Shaping a nanobody for a Lactococcus nuclear transport factor 2 family protein

How does a binder grip a surface that mixes oily and aromatic side chains with polar backbone? Burying the side chains is generally favorable, but burying backbone costs hydrogen bonds to water. Our target, a nuclear transport factor 2 family protein from Lactococcus, poses this problem across its strands and loops.

The target sequence: MEDAKKIIILYKDLNDWMVSKQTARLGRLFTEEAYLKHMTGYIQPITEWLEQIDSGEIKYFESTEENVKVLEINNHSAKLLGKNQVKAQVWGSMWSGGLQQIYHFVKINDVWRITGSEASSY

The starting nanobody: QVQLQESGGGLVQAGGSLRLSCAASERISSFAVMGWFRQAPGREREFLAQIFWRNDTTYYAESVKDRTTISRDNAKNTVYLEMNNLNADDTGIYFCAANKRPPLFPNAPMDYWGQGTQVTVSS

The predicted pose of the binder on its target:
């Protein structure tokens, strides 16, 4: 399977597993020191994010893909732009809107893993 | 009961600078995030800057980031806002705000607010 297709499948699985709360599967997609930079500027460690999904402090109700594009890719690293319409609740506050994510990937032992992301609204 | 108190407002000449202080009734280390907002007459309250306690990361509204600094002094238990090159559009009430939990989306309300301090920029 072409690497660009593998990256796109990872993005789709990521969003599906966020909604279905498959935190063990989510965790295997990331490097241990991966981060998520939220649109508020908060840079969240992946372990904290996963714990908050498990506890229900972060809930993703829907994530509908509008666009996904591989921006850069070589034998070692990749960058992907994803745009999804998201419905979520954090600490009891609801949010619905366009979530744009740039995901950074590295290839380790022929397996792609996420090293971090930066979010904004669209 | 958490209390935030702003100080340092007042009348400032256009082209001048402001430095606002926010004192808290408890240790600022108890907040995941502290920040500054302002409200101009007839306008919605707007975000200016915030600082996250755990990793000391700062984040600024794009419109002011090139002339604004948020900082903290743990010994004085105080968070500061500095803004340079003021103009009339900077007139408004400036609020300190804080959360015990880091917001992930922009519509998350801040849990605690100060009373605000007036800043008026004269030409």
């Amino acid at each position: 399977m072409e690497d660009a297709k593998k990256i796109i499948i990872l993005y789709k699985d990521l969003n599906d597993w966020m909604v279905s709360k498959q935190t063990a599967r989510l965790g295997r997609l990331f490097t241990e020191e991966a981060y998520l930079k939220h649109m508020t500027g908060y840079i969240q460690p992946i372990t904290e994010w996963l714990e908050q999904i498990d506890s229900g402090e972060i809930k993703y109700f829907e994530s509908t893909e509008e666009n996904v594009k591989v921006l850069e890719i070589n034998n070692h690293s990749a960058k992907l732009l994803g745009k999804n319409q998201v419905k979520a609740q954090v600490w009891g506050s609801m949010w619905s809107g366009g979530l744009q994510q740039i995901y950074h990937f590295v290839k380790i032992n022929d397996v792609w893993r996420i090293t971090g992301s930066e979010a904004s609204s669209y | 009961q958490v209390q935030l108190q702003e100080s340092g407002g007042g009348l400032v000449q256009a082209g001048g600078s402001l430095r606002l202080s926010c004192a808290a009734s408890e240790r600022i280390s108890s907040f995941a995030v502290m920040g500054w907002f302002r409200q101009a007459p007839g306008r919605e309250r707007e975000f200016l800057a915030q600082i996250f306690w755990r990793n000391d990361t700062t984040y600024y509204a794009e419109s002011v980031k090139d002339r604004t600094t948020i900082s903290r002094d743990n010994a004085k238990n105080t968070v500061y806002l500095e803004m340079n090159n003021l103009n009339a559009d900077d007139t408004g009430i400036y609020f300190c705000a804080a959360n015990k939990r880091p917001p992930l989306f922009p519509n998350a309300p801040m849990d605690y607010w100060g009373q605000g301090t007036q800043v008026t920029v004269s030409s």

All structures and outcomes here are computed rather than measured, and real binding may differ. Numbering is sequential along each chain, without an antibody scheme. The binder meets the target through its CDR2 and CDR3 loops, and each variant builds on the running best, initially the starting nanobody.

The binder's Tyr59, in CDR2, rests on target Thr40 and Gly41, while its Phe105, in CDR3, nestles among target Met39, Ala88, Val90 and Trp95. Is binding stronger or weaker with Y59Q and F105D? Far weaker, the prediction says. No reliable pose emerges. Placing a charge among oily groups is a plausible cause, though either swap could contribute.

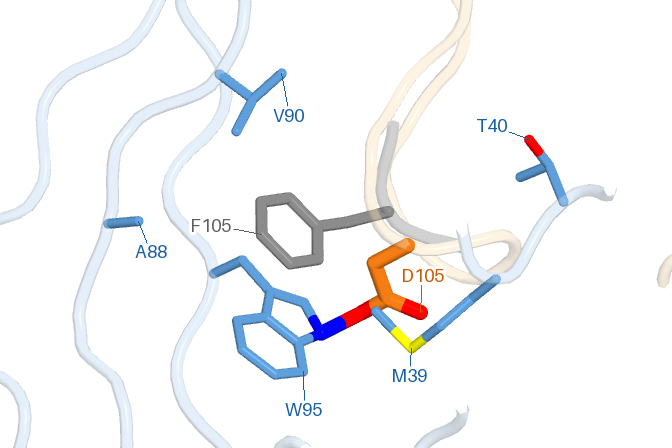
F105D beside target Met39, Ala88, Val90 and Trp95, with the old side chain gray, the new one orange and the target blue. Here and below, any dashes link polar atoms that lie close in one sampled model; the text follows the consensus of the predictions, so the two can differ.

In CDR3, Arg101 lies against target Trp91, and Pro103 touches target Thr40 and bonds to it through its own backbone. Are R101K and P103F likely to hurt? Yes, predicted binding falls. Lysine keeps the Trp91 contact, but phenylalanine retains only the hydrogen bond, and binder Tyr59 leaves target Gly41. The larger ring may fit poorly.

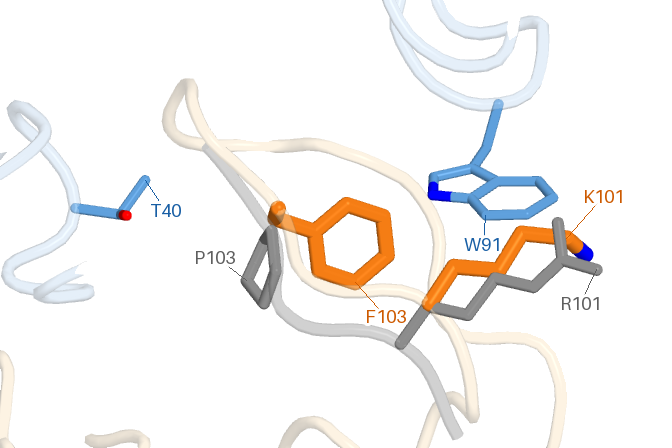
P103F and R101K with target Thr40 and Trp91.

Thr57 in CDR2 only grazes target Gly41 and Ile43. Does binding get worse or better with T57S? Better, by prediction, and this becomes the running best. Serine hydrogen-bonds to the Gly41 backbone and settles against Ile43, perhaps because shedding a methyl group allows a closer approach.

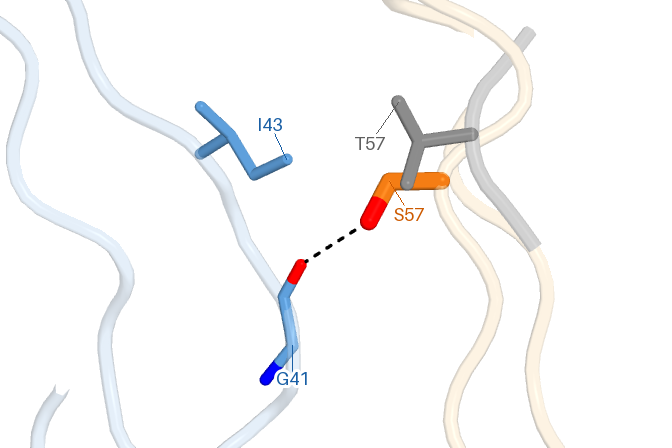
T57S with target Gly41 and Ile43.

In CDR3, Pro106 touches target Met39, while Met110 makes no lasting target contact. Tighter or looser after P106D and M110F? Tighter, as modelled, and both are carried forward. Aspartate keeps the Met39 contact and hydrogen-bonds to target Trp95, whose ring NH is a natural donor. That may help, though an indirect effect of M110F remains possible.

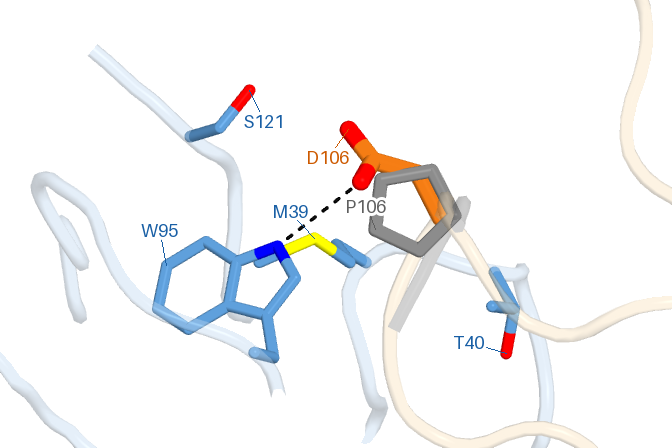
P106D with target Met39, Thr40, Trp95 and Ser121.

Asn55 in CDR2 brushes target Ile43, and binder Arg101 leans on target Trp91. Would N55L with R101K hurt? No, the pair is predicted to help, and it joins the running best. Leucine makes a plausibly useful oily contact with Ile43, while lysine stays on Trp91. Binder Pro102 gains a backbone hydrogen bond to Trp91. Binder Arg54 trades its hydrogen bond to target Tyr42 and salt bridge with target Glu48 for a bond to the Ile43 backbone, and binder Tyr59 leaves target Gly41.

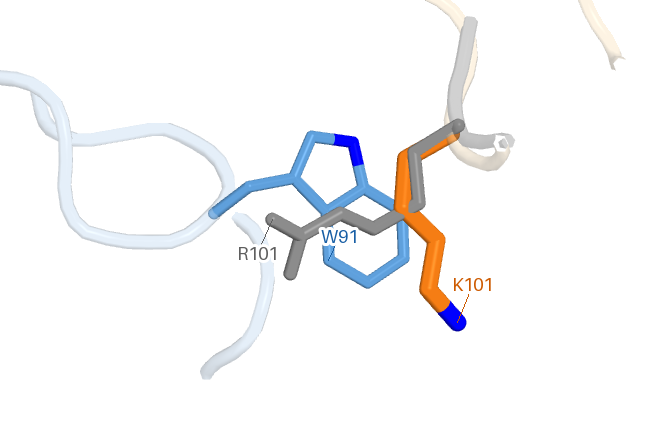
R101K with target Trp91.

Phe52 in CDR2 spans target Thr40, Gly41 and Tyr42, and binder Asp106 engages target Met39 and Trp95. Do F52T and D106E make binding stronger or weaker? Much weaker, in the prediction. Threonine reaches only Tyr42, glutamate misses the Trp95 bond, and binder Arg54 lets go of target Tyr42 and Ile43. Either the lost ring or the longer acid could be responsible.

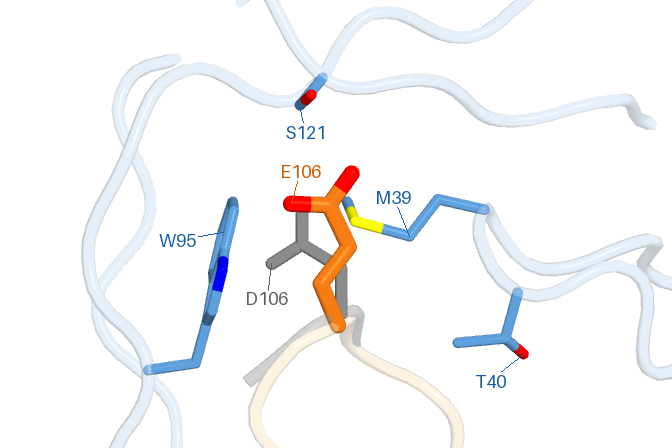
D106E with target Met39, Thr40, Trp95 and Ser121.

Binder Leu55 covers target Ile43. Is L55E likely to harm the interaction? Yes, computed binding weakens. Glutamate hardly reaches Ile43, and binder Arg54 reverts to its earlier bonds. This lone swap suggests that the position prefers a nonpolar side chain.

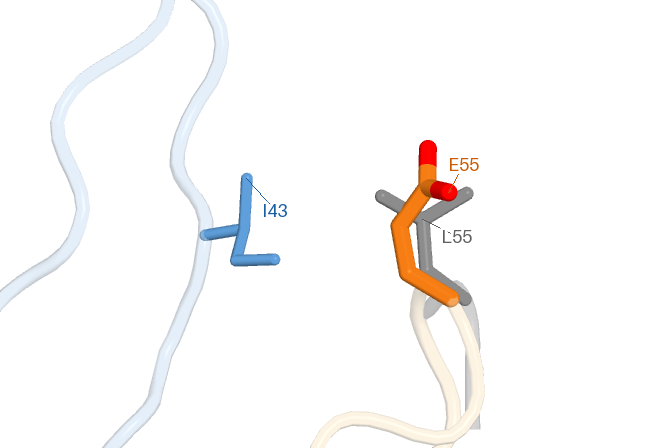
L55E with target Ile43.

Take Leu55 on target Ile43 again, along with binder Phe105 in its oily patch. Is binding worse or better with L55F and F105E? Far worse, as modelled. The new phenylalanine still touches Ile43, but glutamate loses target Met39 and Ala88, and the hydrogen bonds to target Ile43, Trp91 and Trp95 disappear. An acid at 105 is again a likely suspect, though it is not tested alone.

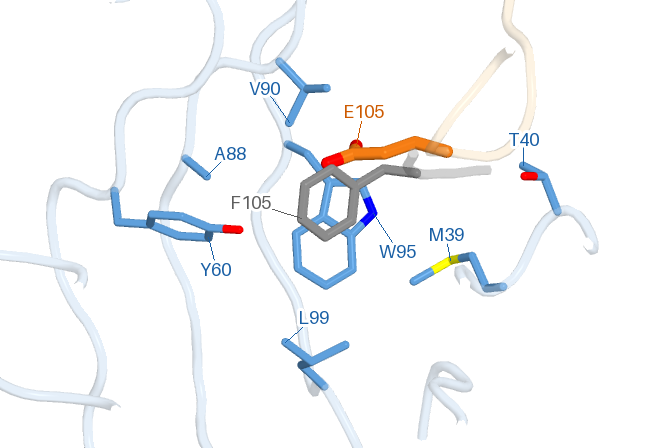
F105E with target Met39, Ala88, Val90 and Trp95.

Binder Leu55 and Ser57 both touch target Ile43, and the serine also bonds to target Gly41. Tighter or looser after L55I and S57R? Much looser, by prediction, with no trustworthy pose. Arginine may be too bulky for the space serine occupies, though isoleucine's different branching could also matter.

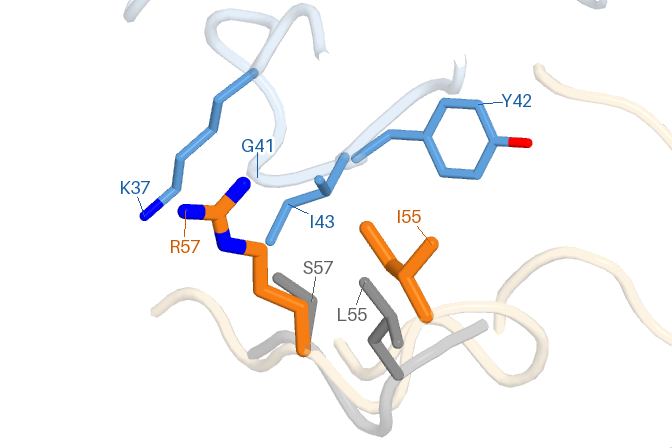
S57R and L55I laid onto the earlier design's pose, near target Gly41, Tyr42 and Ile43.

Binder Tyr59 sits on target Thr40, while Pro102 in CDR3 lies against target Tyr42 and bonds to target Trp91. Would Y59R with P102K hurt? Yes, it is predicted to hurt badly. Arginine adds a hydrogen bond to the backbone of target Met39, and lysine forms a salt bridge with target Glu48, but the bonds to target Trp91 and Trp95 are lost. The new polar contacts apparently cannot make up for a disturbed CDR3.

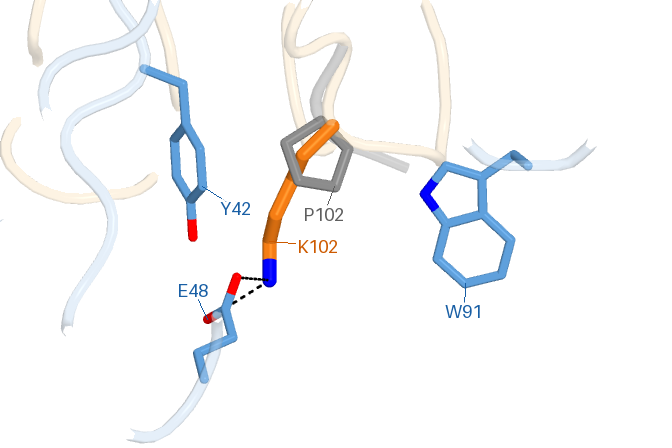
P102K with target Tyr42, Glu48 and Trp91.

Now consider that proline by itself, beside target Tyr42 and Trp91. Is binding stronger or weaker with P102L? It is computed to be far weaker. Leucine keeps Tyr42 but drops the Trp91 bond, and binder Arg54 loses its hold on target Ile43 and Pro45. Proline restricts the backbone, so it may set a loop shape that leucine cannot.

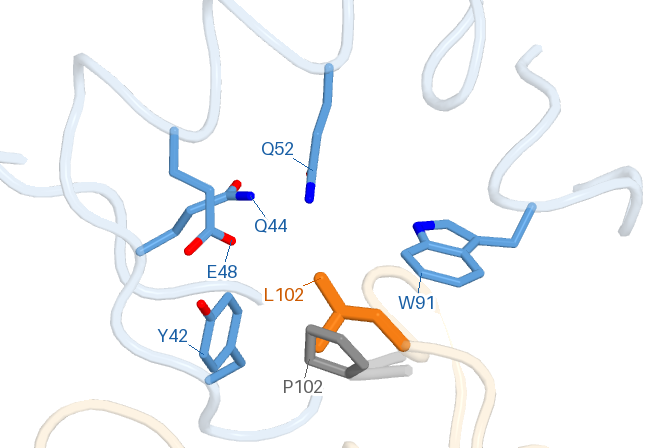
P102L with target Tyr42, Gln44, Glu48 and Trp91.

Arg54 in CDR2 rests on target Tyr42 and Pro45 and bonds to the backbone of target Ile43. Is R54W likely to hurt? Yes, predicted binding drops sharply. Tryptophan keeps all of those contacts, so they do not explain the result.

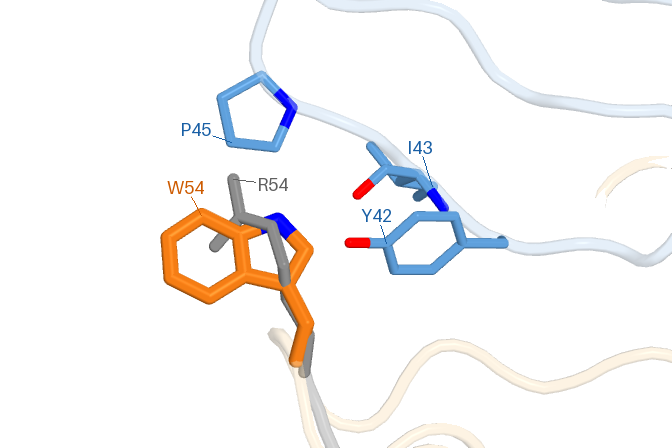
R54W with target Tyr42, Ile43 and Pro45.

The binder's adjacent prolines together engage target Thr40, Tyr42 and Trp91. Does binding get worse or better with P102R and P103V? Far worse, in the prediction, and no dependable pose is found. Removing both rings may leave the loop too flexible.

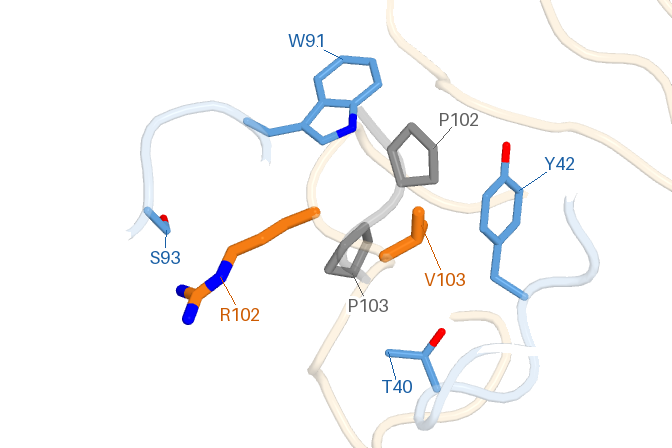
P103V and P102R with target Thr40, Tyr42, Trp91 and Ser93.

Binder Phe52 covers target Thr40 through Tyr42, and binder Lys101 touches target Trp91. Tighter or looser after F52V and K101R? Much looser, as modelled. Arginine stays on Trp91, but valine reaches only Tyr42, and binder Arg54 and Ser57 both lose contacts. As with threonine, a smaller side chain at 52 seems to unsettle its CDR2 neighbors.

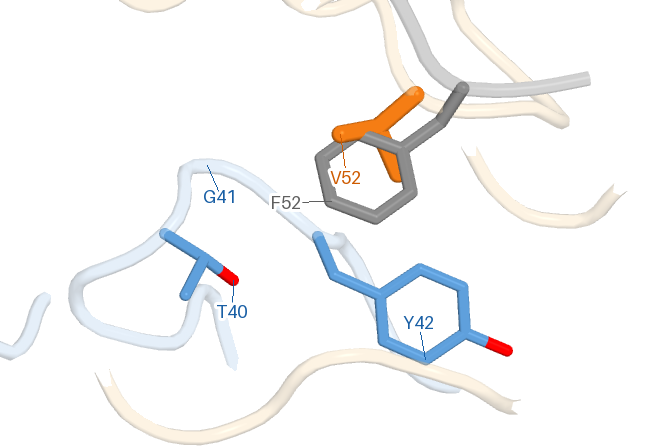
F52V with target Thr40, Gly41 and Tyr42.

Binder Ser57 meets target Gly41 and Ile43, with Lys101 still on target Trp91. Would S57G and K101H hurt? Yes, they are expected to. Glycine makes no lasting contact, and although histidine touches Trp91, the hydrogen bonds from binder Arg54 and Pro102 vanish. Either swap might loosen its own loop.

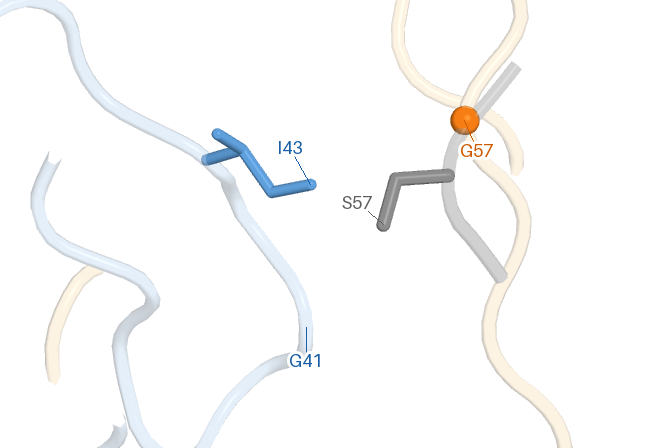
S57G with target Gly41 and Ile43.

Binder Ser57 and Asp106 hydrogen-bond to target Gly41 and Trp95, respectively. Is binding stronger or weaker with S57A and D106V? Neither: it is predicted to be about equal, and the running best stays. Both bonds go, as do binder Asn107's contacts with target Met94 and Trp95. Alanine still touches target Ile43 and valine target Met39, so nonpolar contact may compensate.

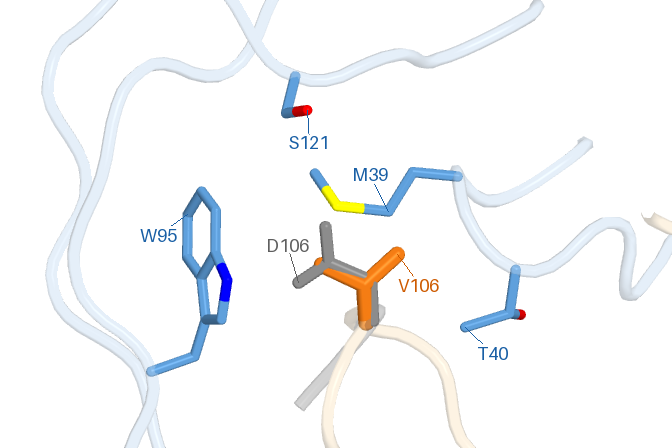
D106V with target Met39, Thr40, Trp95 and Ser121.

In CDR3, Pro103 sits on target Thr40, and Leu104 tucks among target His38, Tyr42, Ile58 and Val90. Are P103E and L104V likely to hurt? Yes, severely, by prediction, leaving no reliable pose. Valine may be too short for that hollow, and glutamate lacks proline's rigidity.

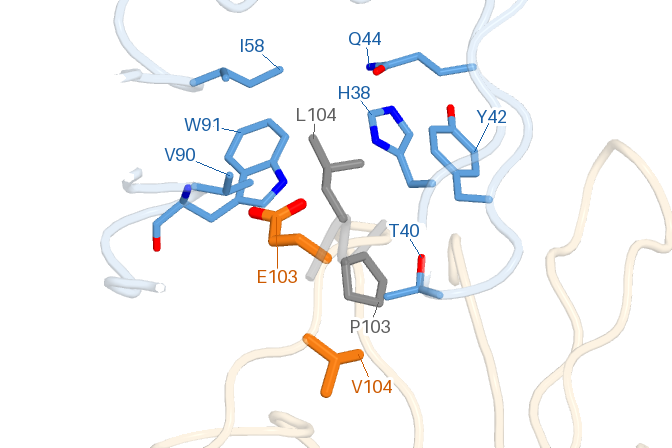
L104V and P103E laid onto the earlier design's pose, near target His38, Thr40, Tyr42, Ile58 and Val90.

Return to binder Phe52, over target Thr40 through Tyr42, and Lys101, against target Trp91. Does binding get worse or better with F52D and K101N? Far worse, as computed, and the pose is too uncertain to read. This fits a need for the ring at 52, though every swap there comes with a second one.

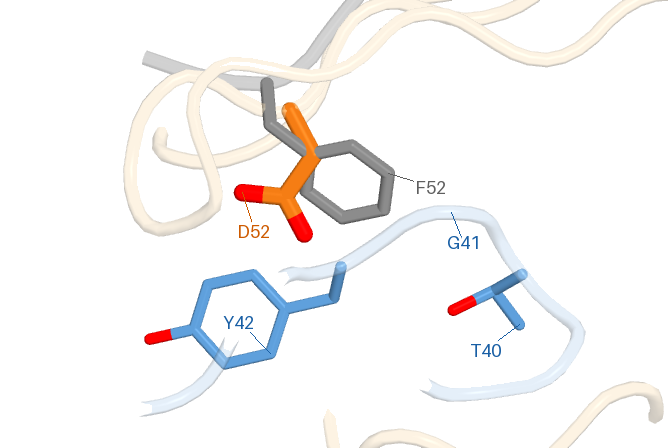
F52D laid onto the earlier design's pose, near target Thr40, Gly41 and Tyr42.

The overall best carries N55L, T57S, R101K, P106D and M110F. It has a confidently modelled interface and is predicted to bind far better than the start.

Its sequence: QVQLQESGGGLVQAGGSLRLSCAASERISSFAVMGWFRQAPGREREFLAQIFWRLDSTYYAESVKDRTTISRDNAKNTVYLEMNNLNADDTGIYFCAANKKPPLFDNAPFDYWGQGTQVTVSS

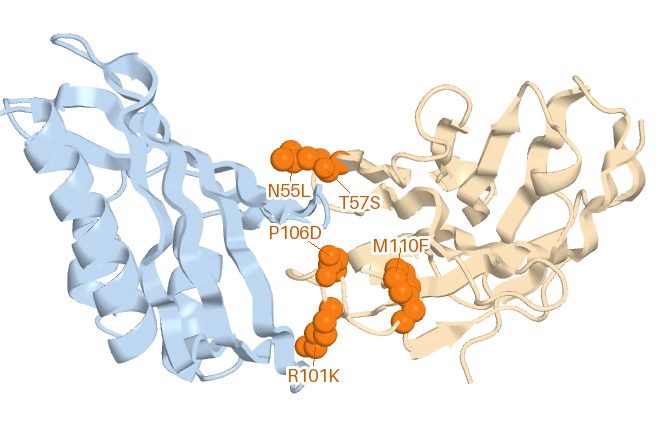
The final complex, with the target pale blue, the binder pale orange and the side chains that differ from the start as orange spheres.

What, then, does this target want? In CDR3, the predictions favor oily side chains of ample size, with Leu104 and Phe105 against the surface around target Val90, preceded by Pro102 and Pro103, whose backbones bond to target Trp91 and Thr40. Lys101 and Asp106 meet the target's two tryptophans, though the hydrogen bond at 106 appears dispensable.

In CDR2, they favor an aromatic ring at 52, arginine at 54, leucine at 55 against target Ile43, and a small side chain such as serine at 57. They argue against acids at 55 or 105, shrinking 52 or 104, and replacing the paired prolines, even when a new salt bridge is on offer.